Substitutions in a minibinder against a VOC family protein

The target was a VOC family protein from Roseobacteraceae.

Target sequence: MISHVTLGIGDIDAAMTFYRQLMEGLGWEEKFATRRSPPGPWAGFHPAGSDRPLLILAHPDCPHSLATPGGGAEVAFALATPAAVTAAHATGLALGATDAGAPGPGYPAAAFTARLRDPWGNLLVLTCPGAGTGDARG

Starting binder sequence: SNNRYFRADATVDGEKFVVYAVEDENGSVDAYAYPKEKGVTFQDFLADPDKYAEASKKAAGKADVRSVMIDAARWFDPFDANMKITVGEIVRVN

Predicted complex (target, then binder):
């Protein structure tokens, strides 16, 4: 079980503006935000209806995290449909992310996937498992 | 609006705060903690709850207002077991 994933970000208010809107489209809700150090600057989101896992956004001054902006890991969010993947990708671009992979069939196999890079360089994957390369219906 | 709004004084490790909260018709609660010296009023909270907020906590549906307001104050250092937190009388302000 993953308890949480922490992404390094810069300005906490800018990060909250970007992630509040992106996470809403993914079905995630804001849990907390703290702007002073300690214990922040940091904020957390969770899936609607579940307390875990958390996505935590942490400024480098946050004493509870060693995460740095653009730390190189990819975080993948599962979405129910290819349309949801495409919409979330467009939302992220409108919010100031950069395109890191247009919506389409691709890796992982049989998935419909898009990729974004958030304003702090973190890689976000939006994926609908089983909807990509396996559709032979016409 | 059917929203209910609440205010309480709080102290977090000797520092004074005001906590405002809103409960919507579904029972969801958003609470925000402000340094008391900032003089954040109910009207300020209504206009922009994030302005001046040091910490916030949100809970969806059927949430307990007191618990969410206490949690907003606690999130200043949610992992510090030695943090001293007091939350005073919660008063409905609408």
């Amino acid at each position: 079980m993953i308890s949480h994933v922490t992404l390094g970000i810069g300005d906490i208010d800018a990060a909250m503006t970007f992630y509040r809107q992106l996470m809403e489209g993914l079905g995630w809700e804001e849990k907390f935000a703290t702007r002073r150090s300690p214990p922040g600057p940091w904020a957390g989101f969770h899936p609607a209806g579940s307390d875990r896992p958390l996505l935590i956004l942490a400024h480098p001054d946050c004493p509870h995290s060693l995460a740095t902006p653009g730390g190189g890991a990819e975080v993948a969010f599962a979405l129910a449909t290819p349309a949801a993947v495409t919409a979330a990708h467009a939302t992220g671009l409108a919010l100031g992310a950069t395109d890191a992979g247009a919506p389409g069939p691709g890796y992982p196999a049989a998935a419909f996937t898009a990729r974004l890079r958030d304003p702090w360089g973190n890689l976000l994957v939006l994926t609908c498992p089983g909807a990509g390369t396996g559709d032979a219906r016409g | 609006s059917n929203n209910r709004y609440f205010r309480a004084d709080a102290t977090v490790d000797g520092e004074k705060f005001v906590v405002y909260a809103v409960e919507d018709e579904n029972g969801s609660v958003d609470a925000y903690a402000y340094p008391k010296e900032k003089g954040v009023t109910f009207q300020d909270f209504l206009a922009d709850p994030d302005k001046y907020a040091e910490a916030s906590k949100k809970a969806a549906g059927k949430a307990d207002v007191r618990s969410v307001m206490i949690d907003a104050a606690r999130w200043f250092d949610p992992f510090d077991a030695n943090m001293k937190i007091t939350v005073g009388e919660i008063v409905r302000v609408n």

All structures and binding effects were computed rather than measured, and may be mistaken.

Trial 1 changed phenylalanine 76 to leucine in the binder's second helix, and this variant was predicted to bind better than the starting design. Phe76 had only grazed target Thr34, Arg36, Pro38 and Pro39, whereas Leu76 settled against Arg36, suggesting that the smaller, branched side chain fitted better. Binder Asp50, Glu54 and Phe79 also gained packing, although Ala55 drew away from target Thr34. This variant became the working design.

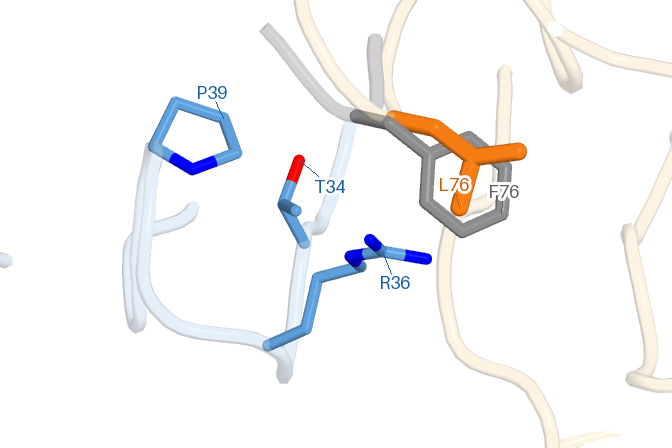
Phenylalanine 76 (gray) to leucine (orange), with target Thr34, Arg36 and Pro39 in blue. Here and below, any dashes link polar atoms that lie close in one sampled model; the text goes by what most predictions agree on, which may be fewer bonds.

In trial 2, changing lysine 57 to methionine in the fourth strand raised the predicted affinity. Lys57 had rested against target Lys31; Met57 kept that contact and also reached Phe32. A flexible, uncharged side chain probably suited a site between a lysine and an aromatic ring. The change was kept alongside Leu76.

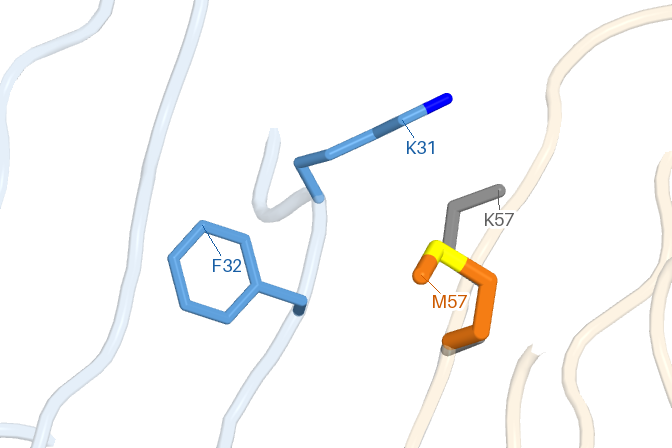
Lysine 57 to methionine, with target Lys31 and Phe32.

The variant in trial 3, leucine 76 to glutamate, was impaired in modelled binding. Glu76 gave up the packing against target Arg36, formed no salt bridge in its place and merely brushed Pro39. Neighbouring binder Trp75 shifted from target Phe32 toward Thr34 and Arg36, and binder Asp50 lost its salt bridge to target Arg35. Nonpolar contact appeared more useful here than a negative charge, and Leu76 stayed.

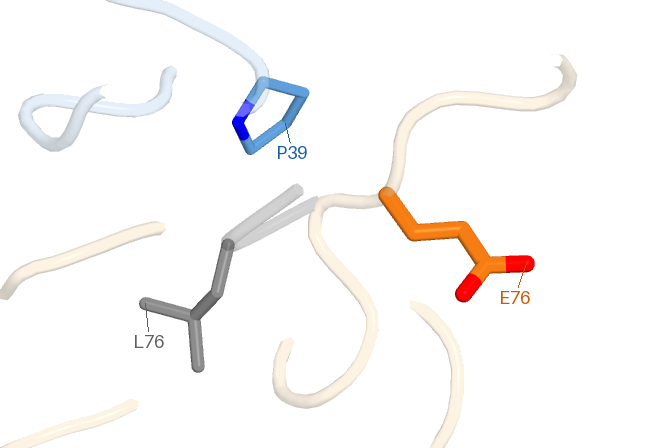
Leucine 76 to glutamate, with target Pro39 and the earlier binder overlaid on the new pose.

In trial 4, serine 56 to tyrosine in the fourth strand was predicted to be detrimental to binding. Tyr56 retained the backbone hydrogen bond to target Ala33, lay against Met16, Phe32 and Ala33, and added hydrogen bonds to Arg20 and Glu30. Although binder Pro78 left target Pro39, the contacts mostly looked favorable and did not explain the result. Ser56 was retained.

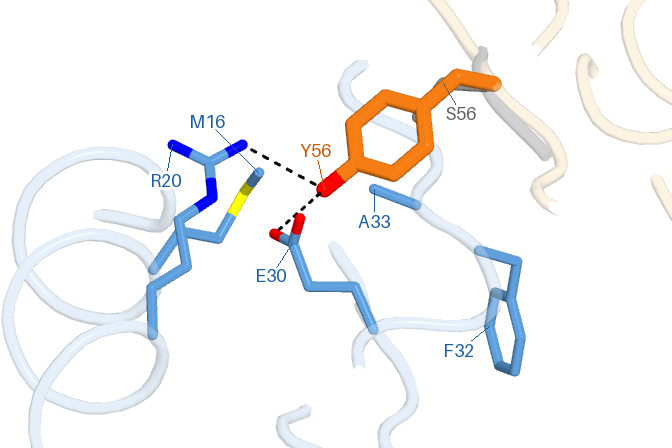
Serine 56 to tyrosine, with target Met16, Arg20, Glu30, Phe32 and Ala33.

Trial 5 changed lysine 58 to leucine in the same strand, giving a binder expected to hold the target far less well than the working design. Lys58 had lain along target Glu30 and formed a salt bridge with it, despite the like charge of nearby target Arg20. Leu58 kept only the backbone hydrogen bond to target Lys31, and binder Met57 lost contact with target Phe32. Losing the charge pair probably outweighed any relief from repulsion. The change was dropped.

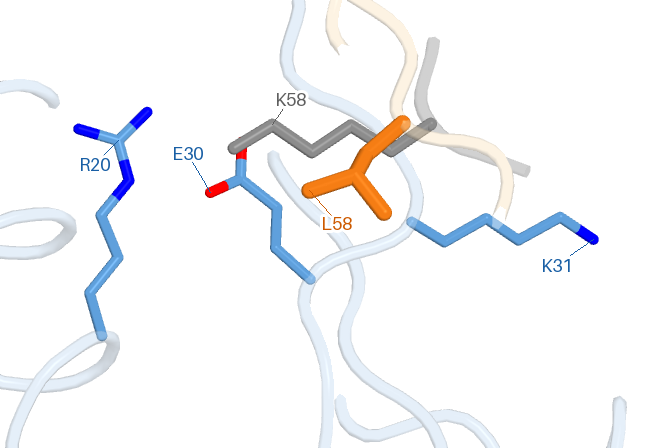
Lysine 58 to leucine, with target Arg20, Glu30 and Lys31.

With aspartate 50 changed to tyrosine in trial 6, the computed affinity was lower. From a binder loop, Asp50 had formed salt bridges with target Arg20 and Arg35. Tyr50 instead leaned on Arg20 and made a backbone hydrogen bond to Arg35, to which binder Lys51 and Ala53 also bonded. These contacts seemed a poor exchange for an acid paired with both arginines, and Asp50 remained.

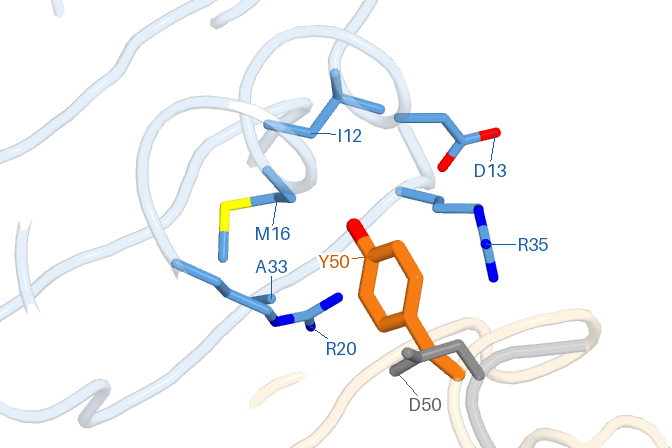
Aspartate 50 to tyrosine, with target Ile12, Asp13, Met16, Arg20, Ala33 and Arg35.

The variant in trial 7, leucine 76 to serine, showed impaired binding in the prediction. Ser76 lost the contact with target Arg36 and only skimmed Phe32 and Thr34, while binder Trp75 exchanged target Phe32 for Arg36. Serine was probably too short and polar to supply the packing that leucine had provided. The working design kept Leu76.

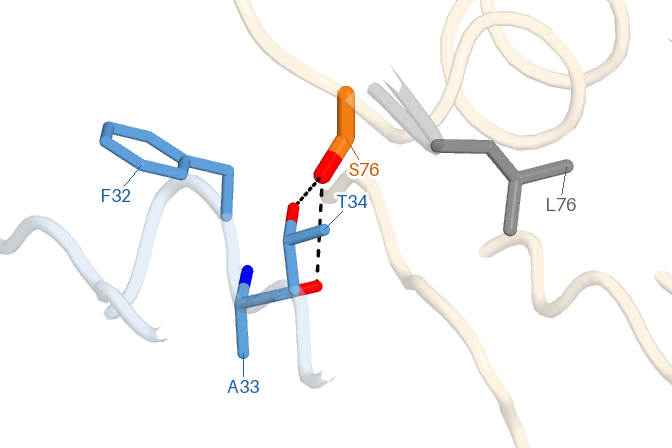
Leucine 76 to serine, with target Phe32, Ala33 and Thr34 and the earlier binder overlaid on the new pose.

In trial 8, alanine 53 to lysine, in the loop before the fourth strand, was strongly detrimental to predicted binding. Ala53 had scarcely met target Arg35. Lys53 formed a salt bridge with target Asp13 but placed its positive charge against Arg35. Binder Asp50 and Glu54 lost their salt bridges to target Arg35 and Arg36, respectively, and binder Met57 left target Phe32. The added positive charge apparently cost more than it supplied, and the change was discarded.

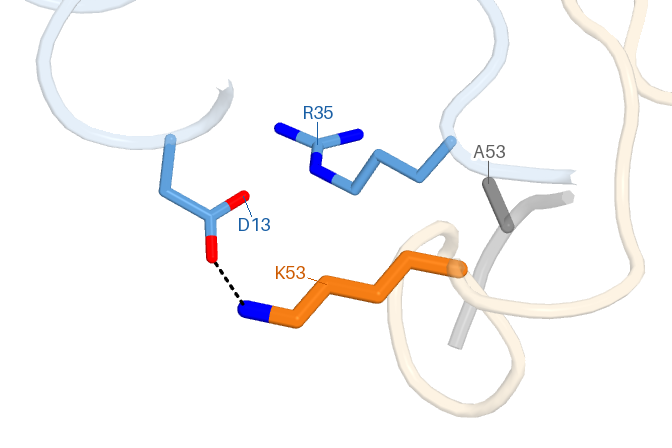
Alanine 53 to lysine, with target Asp13 and Arg35.

Trial 9 changed lysine 58 to tryptophan, and this binder was predicted to attach far more weakly than the working design. Trp58 preserved the backbone bond to target Lys31 and lay against Glu29, but lost both the packing and the salt bridge with Glu30. Together with the leucine variant, this pointed to a need for positive charge that hydrophobic bulk could not meet. Lys58 stayed.

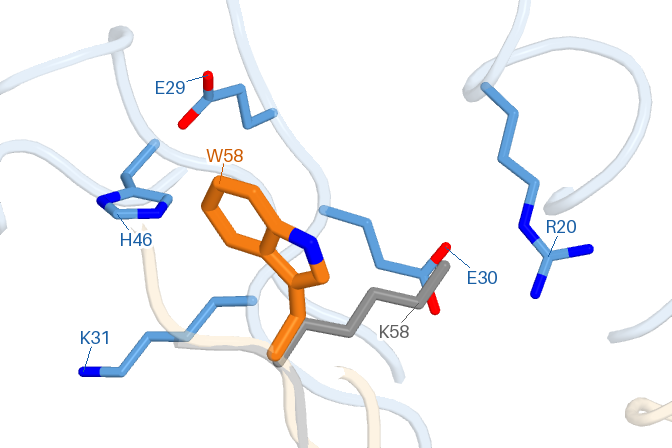
Lysine 58 to tryptophan, with target Arg20, Glu29, Glu30, Lys31 and His46.

Once leucine 76 was changed to proline in trial 10, the computed affinity fell. Pro76 lost the packing against target Arg36 and made no lasting contact of its own, and binder Trp75 lost its backbone hydrogen bond to target Thr34. Proline may also have distorted the helix. Leu76 was kept.

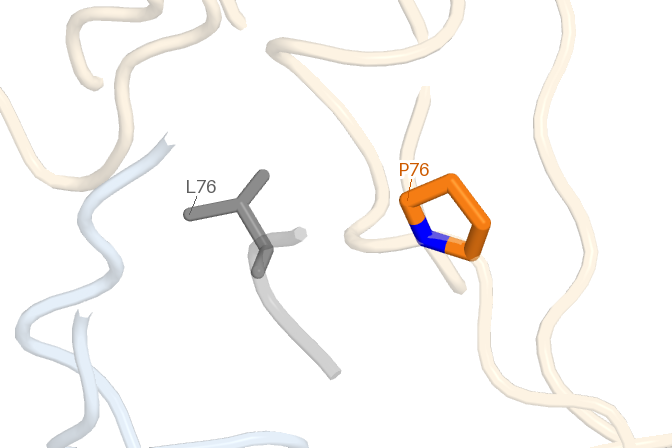
Leucine 76 to proline, with the earlier binder overlaid on the new pose and no target residue near enough to draw.

In trial 11, alanine 55 to leucine in the fourth strand was predicted to impair binding severely. Ala55 had lightly touched target Ala33 and Thr34, whereas Leu55 pressed against Thr34. Binder Ser56 gained a hydrogen bond to target Glu30, but binder Trp75 lost its backbone bond to target Thr34. Crowding was a possible cause, and Ala55 stayed.

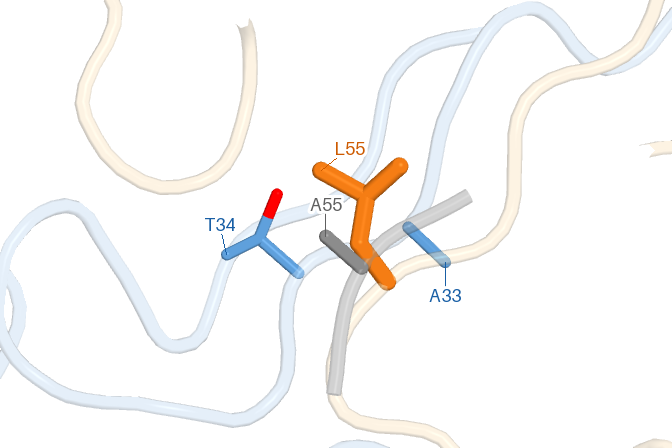
Alanine 55 to leucine, with target Ala33 and Thr34.

In trial 12, aspartate 50 to glutamate was detrimental to modelled binding. Glu50 still paired with target Arg20 and Arg35, but the longer side chain also brought its charge near target Asp13 and Glu30. Repulsion from those acids may have been responsible. Taken with the tyrosine variant, this suggested that both charge and short reach mattered, and Asp50 was retained.

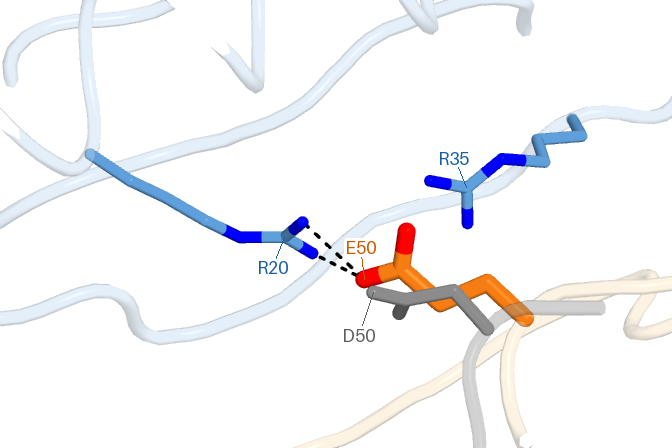
Aspartate 50 to glutamate, with target Arg20 and Arg35.

Trial 13 changed glutamate 54 to arginine in the fourth strand, and the binder was expected to bind far worse than the working design. Arg54 kept the backbone bond to target Arg35 and the packing against Arg36, but the salt bridge with Arg36 became a meeting of like charges. That reversal was the likely cause, and Glu54 remained.

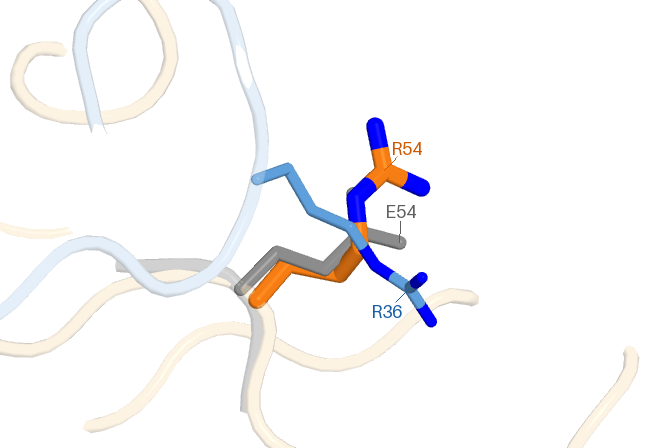
Glutamate 54 to arginine, with target Arg36.

With tryptophan 75 changed to glutamine in the second helix in trial 14, the predicted affinity was higher. Gln75 gave up contact with target Trp42, kept the packing against Phe32 and the backbone bond to Thr34, and added a further hydrogen bond to Thr34. Binder Glu54 gained a backbone bond to target Arg36, and binder Asp77 replaced Pro78 against target Pro39. The slimmer, polar side chain may have allowed a closer fit. The change joined the working design.

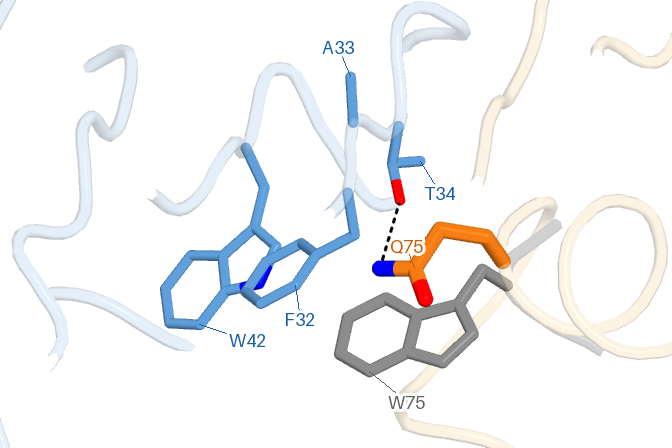
Tryptophan 75 to glutamine, with target Phe32, Ala33, Thr34 and Trp42.

The variant in trial 15, alanine 53 to aspartate, was greatly impaired in modelled binding. Asp53 turned a faint contact with target Arg35 into a salt bridge, but the hydrogen bonds newly gained by binder Glu54 and Gln75 disappeared. As with lysine, a larger, charged residue here seemed to unsettle other contacts. Ala53 was retained.

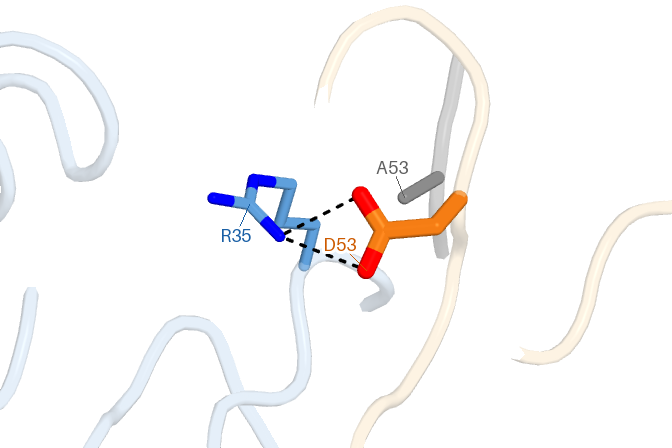
Alanine 53 to aspartate, with target Arg35.

In trial 16, aspartate 77 to glutamate, in the loop after the second helix, was about neutral for predicted binding. Glu77 only brushed target Pro39, where Asp77 had rested. Binder Phe79 also left that proline, and binder Glu54 lost its packing and backbone bond with target Arg36. The contacts did not explain why these losses cost so little. Asp77 stayed.

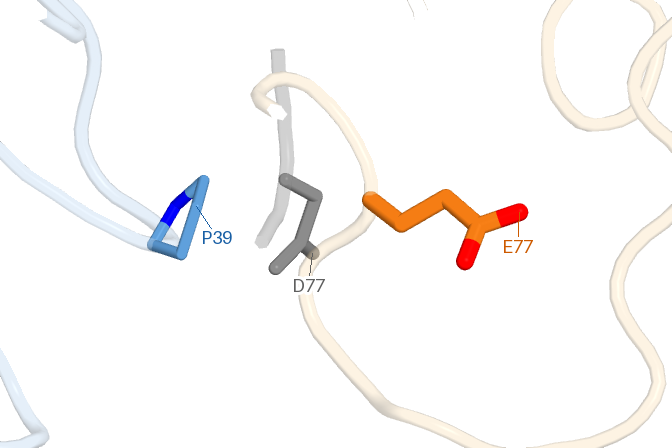
Aspartate 77 to glutamate, with target Pro39.

The best design overall carried Met57, Gln75 and Leu76. It was predicted to bind far better than the starting design, and its interface was modelled with confidence.

Final binder sequence: SNNRYFRADATVDGEKFVVYAVEDENGSVDAYAYPKEKGVTFQDFLADPDKYAEASMKAAGKADVRSVMIDAARQLDPFDANMKITVGEIVRVN

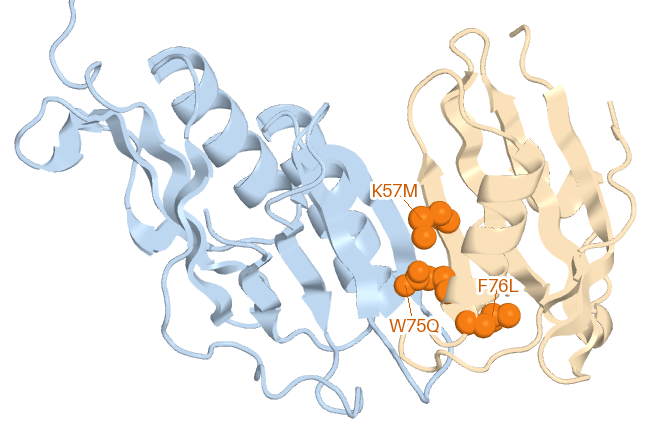
The final complex, with the target in pale blue, the binder in pale orange and the side chains that differ from the start as orange spheres.

The predictions favored a binder strand whose positions 54, 56 and 58 paired with the target backbone from Lys31 to Arg36. They favored complementary charges around it: a short acid at binder position 50 for target Arg20 and Arg35, binder Glu15 and Glu54 for target Arg36, and binder Lys58 for target Glu30. Methionine at 57 suited target Lys31 and Phe32, glutamine at 75 suited target Phe32 and Thr34, and leucine at 76 suited target Arg36, while the unvaried binder Phe79 lay against target Pro39, Trp42, Cys62 and His64. In the binder, the predictions disfavored either charge at 53, added bulk at 55 or 56, charge reversal at 54, loss of charge at 50 or 58, and aromatic, polar or proline residues at 76.